Mutating a minibinder against Hydra Fucolectin-5-like

Target, Fucolectin-5-like from Hydra vulgaris: IGPLCENKTPCGNLYCRDVCSTDALVHKYQCLVNIDISRDATPSLSSTYSALFASIYAIDGDLTTLAHSRFEHQSWFKLDLHYVYQIMQIVIFNRVSCCQERMNGNLLIVSVSDEYLNVPEIATLTSDLKQTFTGLFIGRYVFLVQLSDNPLQLAEINVFA

Starting minibinder: GEALRKAKAEAVENIIKRSEEKHAKSKDPKEREFLMRLVVYIADLADQTGKPIDKISEEDLDKILKAIDEKIKEYEKSQ

The predicted pose of the binder on its target:
């Protein structure tokens, strides 16, 4: 059992569950502890190399499938969590079969808006097969951004709130 | 020549496309898994060259096409 955030008027309080229905002046979020919320999220890719590399394969729980963009400038992966959360941990799994170096230098961004431009990254990814980022990241959207013309590729992403 | 290389690159891309189409229509779990794994295998071979398929050398395309044929024959024998 983790902390619950209460909201304030209009709504929002960082240490308890957000029970406020208004979204006028505050970002809505809910504090969750060790619950992977990526399963209920909506993933997307800037482009798709093949229908069998679609964005859904980044959240299917199967490390042998992957999401994979085409070769294009600044490809991205987006995970829409549908609400603002206080995210405690993000785990990134790289492609295991080859080409792990393509992930090196990718940006990991958590944003409250459906946009990654002008949002500071929370991390720069390496080529490691598994990477864990622990912190307090407030947002609704999780982006991975490829800065080269190489494809963006991702076997799995877990988002714990 | 360049025309032959492009034809081979197109052949690889068409195998991927046909595999996607077959996967979408198939109700056989074994066939669906094979088609998924085949596309991953082709992508691995192509990605190891560091180039998009339309830029891969003819020599590497020949190796990829041969590997694809062998993988398909292996699957068909197992049916």
């Amino acid at each position: 059992i983790g902390p619950l955030c209460e909201n304030k008027t209009p709504c929002g309080n960082l240490y308890c569950r957000d029970v406020c229905s208004t979204d006028a002046l505050v970002h809505k979020y809910q504090c969750l502890v060790n619950i992977d919320i990526s399963r209920d999220a909506t993933p997307s890719l800037s482009s798709t190399y093949s229908a069998l590399f679609a964005s859904i394969y980044a959240i299917d729980g199967d490390l042998t499938t992957l999401a994979h963009s085409r070769f294009e400038h600044q490809s991205w992966f987006k995970l829409d969590l549908h609400y603002v959360y206080q995210i405690m941990q993000i785990v990134i799994f790289n492609r295991v079969s080859c080409c792990q170096e393509r992930m090196n230098g990718n940006l990991l961004i958590v944003s409250v808006s459906d946009e990654y431009l002008n949002v500071p990254e929370i991390a720069t990814l390496t080529s490691d097969l598994k990477q864990t980022f622990t912190g307090l990241f407030i947002g609704r959207y999780v982006f991975l951004v490829q800065l080269s013309d190489n494809p963006l590729q991702l076997a799995e992403i877990n988002v714990f709130a | 020549g360049e025309a032959l290389r492009k034809a081979k690159a197109e052949a690889v891309e068409n195998i991927i496309k046909r595999s996607e189409e077959k996967h979408a229509k198939s109700k056989d779990p074994k066939e669906r898994e094979f088609l998924m794994r085949l596309v991953v295998y082709i992508a691995d071979l192509a990605d190891q060259t560091g180039k998009p398929i339309d830029k891969i050398s003819e020599e590497d395309l020949d190796k990829i096409l041969k590997a694809i044929d062998e993988k398909i024959k292996e699957y068909e024998k197992s049916q």

All structures and binding effects described here, however plausible, were computed rather than measured.

Design 1. I72→T put a small polar side chain in place of a hydrophobic one in the binder's third helix. The starting design, serving as the current lead, had no reliable docked position, so I72 had no known partners. The variant's predicted affinity came out about even with the lead's. Its placement was just as uncertain, and the mutation was dropped.

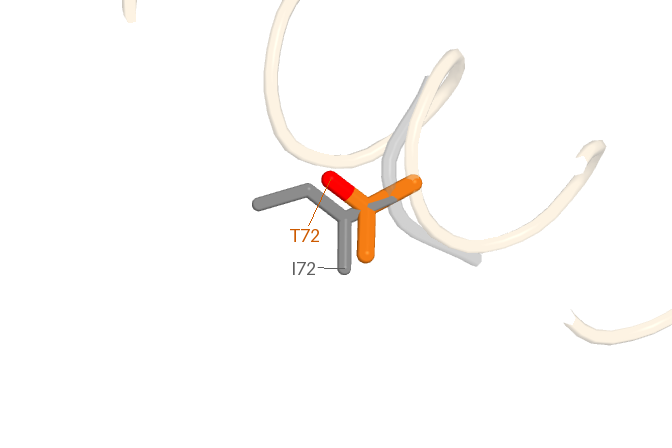
I72→T, with the old side chain gray and the new one orange; target residues, blue in these close-ups, are too distant to appear. Dashes in these pictures mark polar contacts in a single prediction; the text counts only contacts that most of the models share.

Design 2. D44→E lengthened an acidic side chain in the binder's second helix, where no contacts could yet be assigned. The prediction was that binding went down. With the complex still unsettled, one could only infer that keeping the charge was not enough and that reach also mattered.

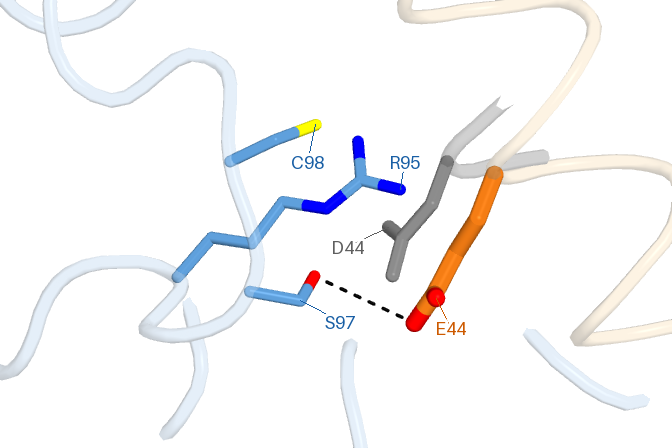
D44→E, with target R95, S97 and C98.

Design 3. A46→V added a branched side chain to the second helix, at an alanine with no established partners. In the model, this binder underperformed the current lead and still lacked a convincing fit. Valine suits helices less well than alanine, which may have contributed.

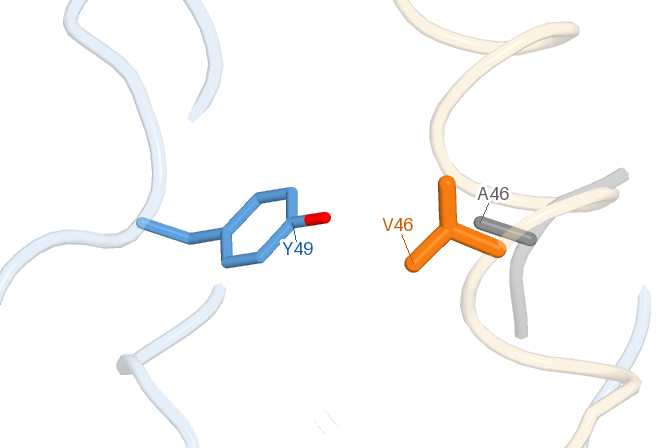
A46→V, with target Y49.

Design 4. V40→R replaced a small hydrophobic residue of the second helix, its contacts unknown, with a long cationic one. The mutation left predicted binding about where it was. No dependable binding mode emerged, so the lead kept its valine.

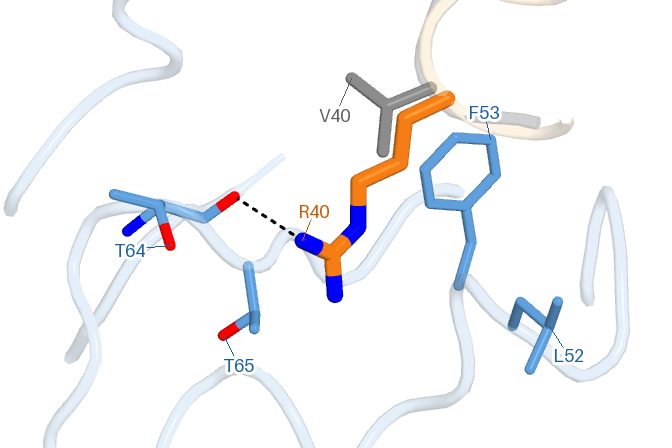
V40→R, with target L52, F53, T64 and T65.

Design 5. E20→L exchanged an acid in the binder's first helix, as yet without identifiable partners, for a hydrophobic residue. The variant was predicted to be affinity-lowering. Docking remained uncertain, although leucine's inability to form side-chain hydrogen bonds offered a possible reason.

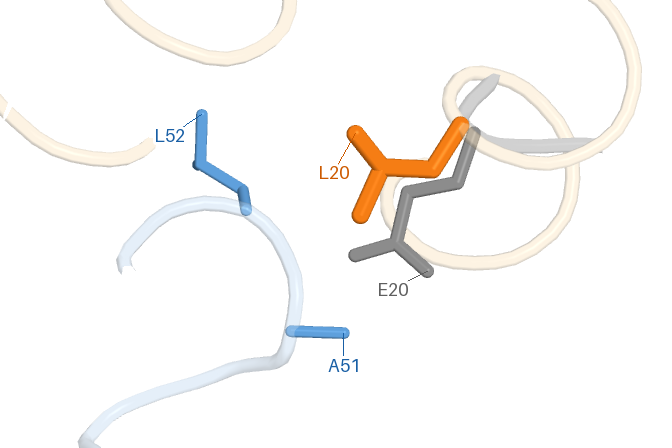
E20→L, with target A51 and L52 and the old binder overlaid on the new pose.

Design 6. V39→I added one carbon to a second-helix residue whose target neighbors were unknown. Set against the current lead, its computed affinity came out behind. There was no trustworthy interface to explain why so small a change should hurt.

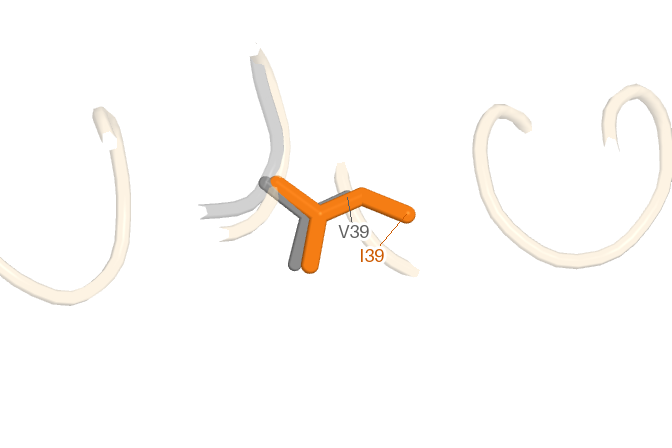
V39→I, with the old binder overlaid on the new pose and no target residue near enough to draw.

Design 7. D47→N neutralized a second-helix aspartate while nearly preserving its shape; its contacts, too, were undefined. The call from the model was weaker binding. The complex stayed unresolved, but the similar shapes suggested that the negative charge was useful.

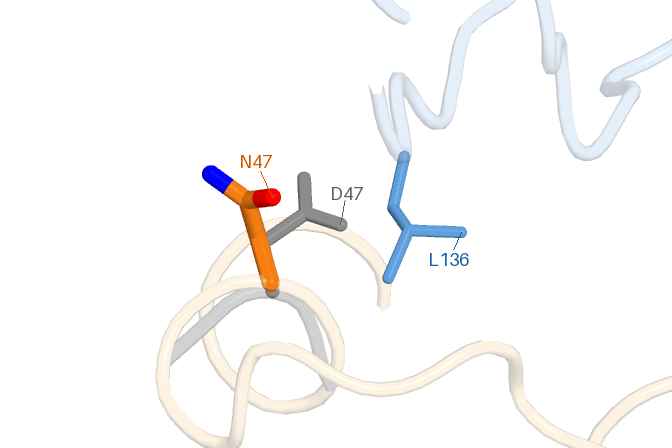
D47→N, with target L136 and the old binder overlaid on the new pose.

Design 8. E20→R reversed the charge of the first-helix glutamate, which still had no assigned partners. This binder was expected to underperform the lead, and it found no reliable placement. With both leucine and arginine faring worse, the position seemed to prefer its carboxylate.

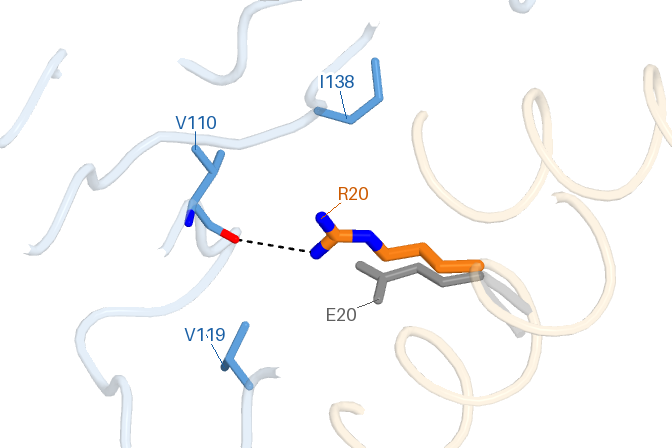
E20→R, with target V110, V119 and I138 and the old binder overlaid on the new pose.

Design 9. V40→L enlarged the second-helix valine, still without known contacts, while keeping it hydrophobic. The mutation pushed predicted binding sharply upward. A well-defined complex appeared, with binder L40 resting against F53 in a target loop. Leucine probably reached that aromatic ring better than valine and matched it chemically better than arginine; it also favors helices. This design became the current lead.

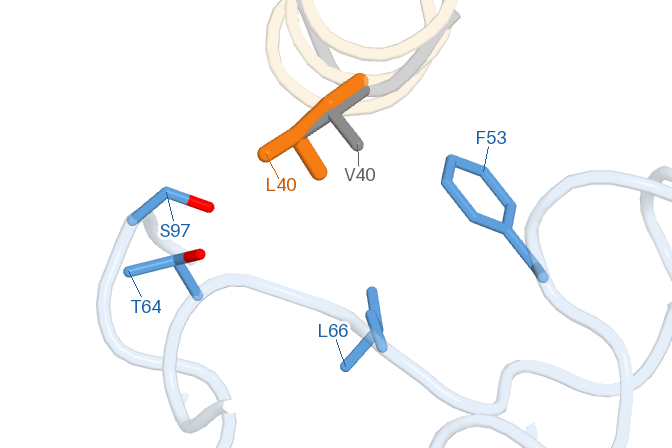
V40→L, with target F53, T64, L66 and S97.

Design 10. I16→M placed a flexible, unbranched side chain in the first helix, where isoleucine had only grazed target S50. The variant was classed as affinity-lowering in the prediction. M16 did lie against target Y49, so the contacts did not explain the decline. A new contact was no guarantee of improvement, and the lead kept I16.

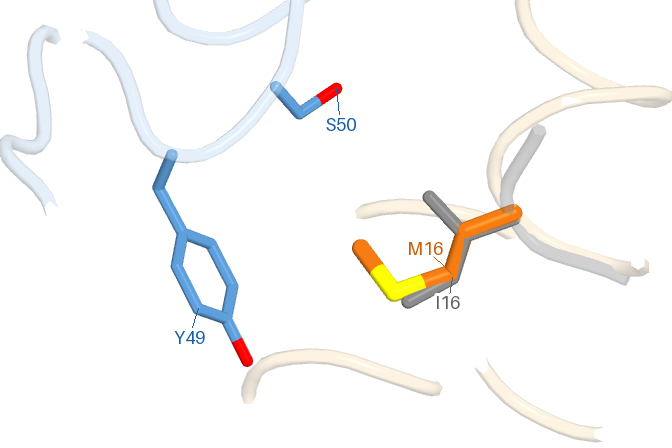
I16→M, with target Y49 and S50.

Design 11. E20→K reversed the charge of a binder residue now seen to lie against target S50, hydrogen-bonding to it and to the backbone of A51. Predicted affinity came out far behind the lead's, and the defined binding mode disappeared. Glutamate can accept hydrogen bonds from hydroxyls and backbone NH groups. The side chains of lysine, arginine and leucine cannot, which plausibly explained all three results.

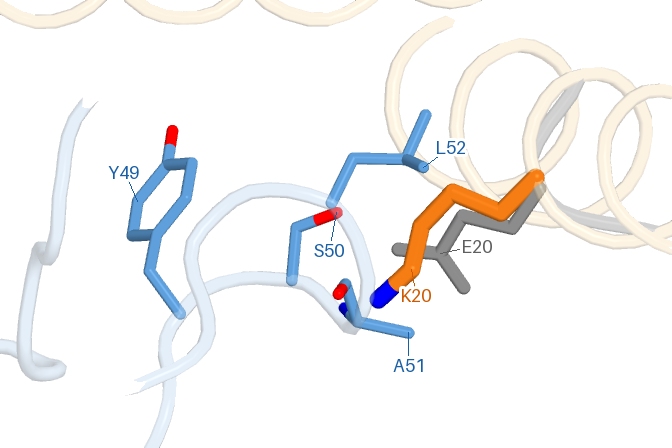
E20→K, overlaid on the earlier design's pose, with target Y49, S50, A51 and L52.

Design 12. E20→Q + L40→F + D47→Q turned two acids into amides and made the leucine aromatic. Binder E20 had held target S50 and A51, and L40 had touched F53. Binder D47 had formed salt bridges with target R95 and R102 and a hydrogen bond with H68. The computed verdict was a steep fall in binding, with no reliable docking. Losing the acid between the arginines was a plausible cause, consistent with D47→N, but the three effects could not be separated.

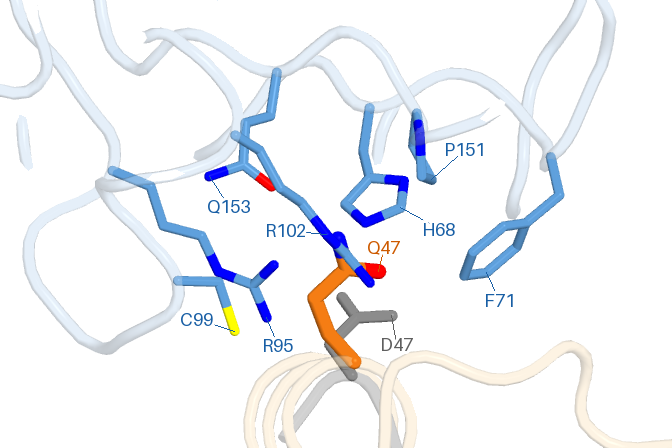
D47→Q, overlaid on the earlier design's pose, with target residues including H68, R95 and R102.

Design 13. E13→Q removed a negative charge from the first helix, at a residue that made no lasting contact with the target. The modelled binder outperformed the current lead. Q13 made no lasting contact either, so any benefit was presumably indirect, perhaps through overall charge or helix stability. The mutation joined V40→L in the new lead.

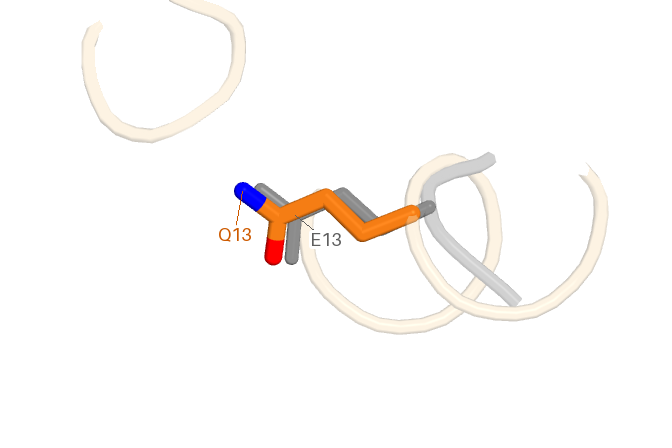
E13→Q, with no target residue near enough to draw.

Design 14. I16→M + R18→K + A43→G changed two first-helix residues and removed a methyl group from the second helix. Binder I16 had brushed target S50, R18 had lacked a steady partner, and A43 had sat against target Y49 and F53. Together they drove predicted binding strongly upward, and all three were carried forward. M16 lightly touched target Y49, S50 and F53, G43 skimmed Y49, F53 and R95, and K18 remained uninvolved. Elsewhere, binder E20 gained a hydrogen bond to the backbone of target L52 and binder R37 a salt bridge with target D62, while binder D44 stopped packing against target C98. Glycine may have let the helix settle differently, but no mutation could be credited alone, and I16→M by itself had been unfavorable in an earlier lead.

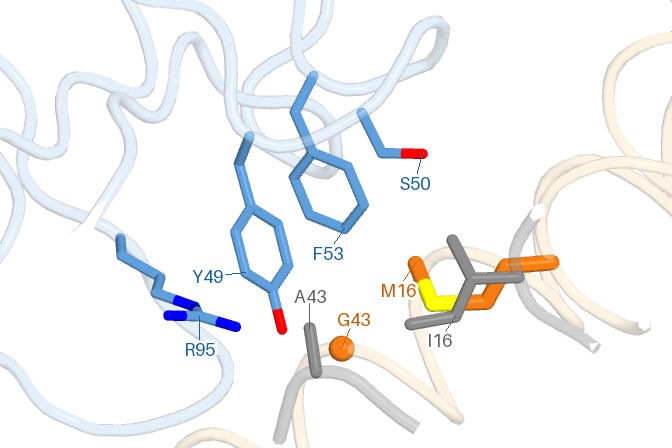
A43→G and I16→M, with target Y49, S50, F53 and R95.

Design 15. H23→N + V39→I + K51→E altered the first helix, the second helix and a loop. Binder H23 had leaned on target L52, V39 on L52 and F53, and K51 had just reached F71. The variant was predicted to be strongly affinity-lowering, and its placement became uncertain. Shrinking one neighbor of target L52 while enlarging another may have spoiled the fit, though the loop's charge reversal could also have contributed.

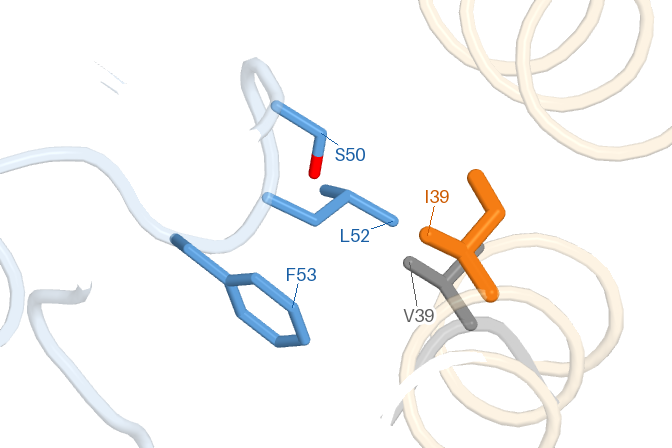
V39→I, with target S50, L52 and F53.

Design 16. R37→T shortened and neutralized a second-helix residue that had made a salt bridge with target D62 and a hydrogen bond with T64. Against the current lead, computed affinity came out far behind, and the binder no longer docked convincingly. Threonine had neither the charge nor, probably, the reach to engage that target loop. As a lone mutation, it gave direct evidence for arginine's importance.

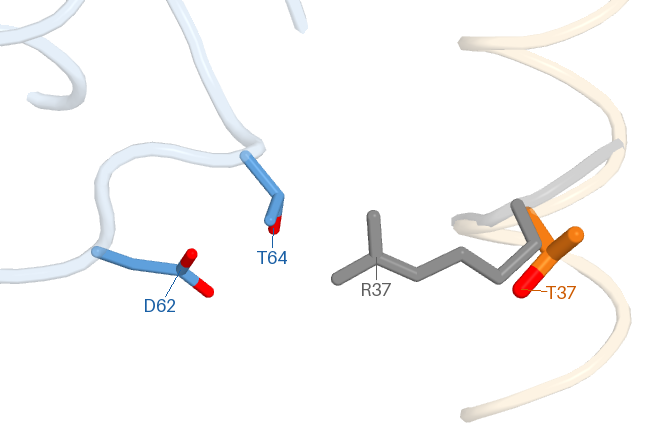
R37→T, overlaid on the earlier design's pose, with target D62 and T64.

Design 17. G43→L + Q48→K + G50→M added two hydrophobic side chains and a positive charge. In the second helix, G43 had skimmed target Y49, F53 and R95, and Q48 had rested on C98; the loop residue G50 had grazed target F71 and R102. The forecast was for much weaker binding. L43 pressed against target Y49, F53, H68 and R95, K48 stayed on C98, and M50 brushed E101 and R102. However, binder E20 lost its bond to the target's L52 backbone, and binder R37 its salt bridge with D62. Leucine may have propped the helix away from the target, though the other mutations, including a lysine near the target's arginines, might have shared the blame.

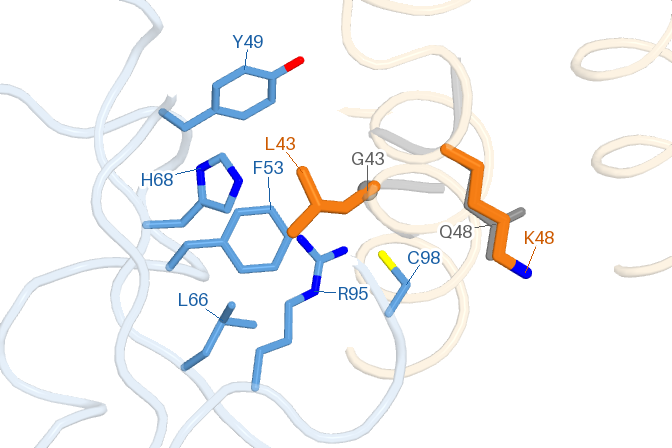
G43→L and Q48→K, with target Y49, F53, L66, H68, R95 and C98.

Design 18. D44→P put proline in the second helix, where aspartate had formed a salt bridge with target R95 and a hydrogen bond with S97. In the model, the binder fell far short of the lead and had no dependable placement. Proline removed the carboxylate and probably distorted the helix. Since glutamate had also fared worse, the short acid appeared to suit this site.

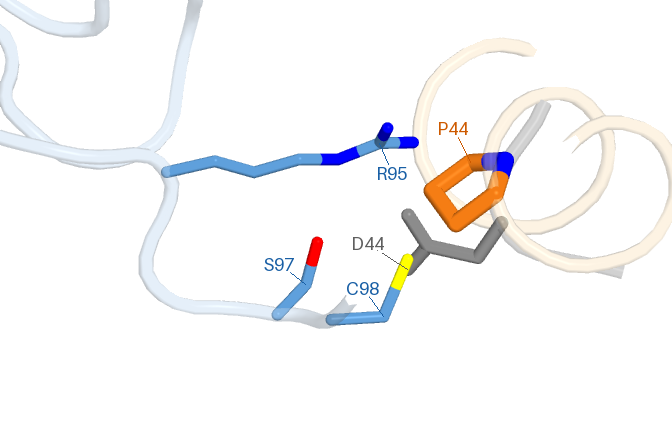
D44→P, overlaid on the earlier design's pose, with target R95, S97 and C98.

Design 19. M36→K + V39→I + G43→Y introduced a charge and extra bulk along the second helix. Binder M36 had nestled against target L52 and Y57, V39 against L52 and F53, and G43 had lightly met Y49, F53 and R95. The combination sent predicted binding steeply downward and left the complex undefined. Lysine was likely a poor match for the hydrophobic patch and tyrosine too large for the gap, but neither was tested alone.

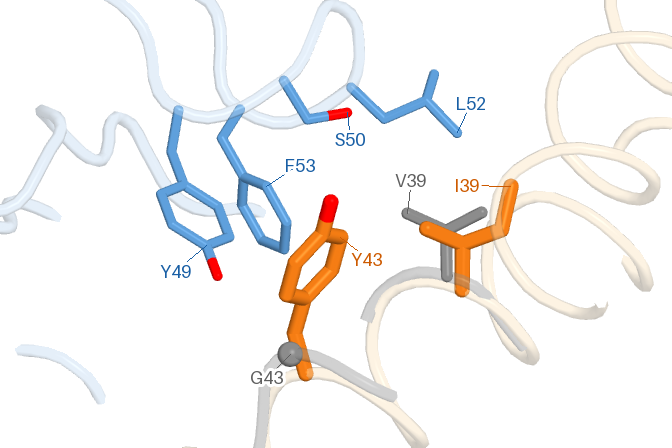
G43→Y and V39→I, with target Y49, S50, L52 and F53.

The best binder overall was design 14, carrying E13→Q + I16→M + R18→K + V40→L + A43→G. It had a confidently modelled interface and was predicted to bind far better than the start.

Final sequence: GEALRKAKAEAVQNIMKKSEEKHAKSKDPKEREFLMRLVLYIGDLADQTGKPIDKISEEDLDKILKAIDEKIKEYEKSQ

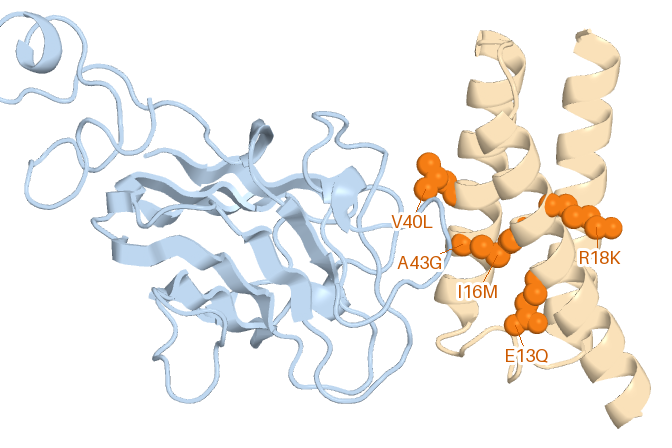
The final complex, with the target pale blue, the binder pale orange and the side chains that differ from the start as orange spheres.

For this target, the predictions favored a snug hydrophobic fit over its L52 and F53, flanked by specific polar contacts. Leucine at binder position 40 was the clearest single gain. Binder H23, M36 and V39 completed the packing, while binder Q48 and P52 rested on target C98 and F71. Position 43 appeared to need a very small residue, although it was only ever changed alongside others.

Around this core, the predictions favored glutamate at binder position 20 for the target's S50 and the A51 and L52 backbone, and arginine at 37 for its D62 and T64. They favored aspartate at 44 for target R95 and S97, and at 47 for target H68, R95 and R102. Away from the interface, glutamine was preferred to glutamate at 13. The changes to avoid were removing or reversing those interface charges, lengthening D44, placing proline in the second helix, and adding bulk at 39 or, less certainly, at 43.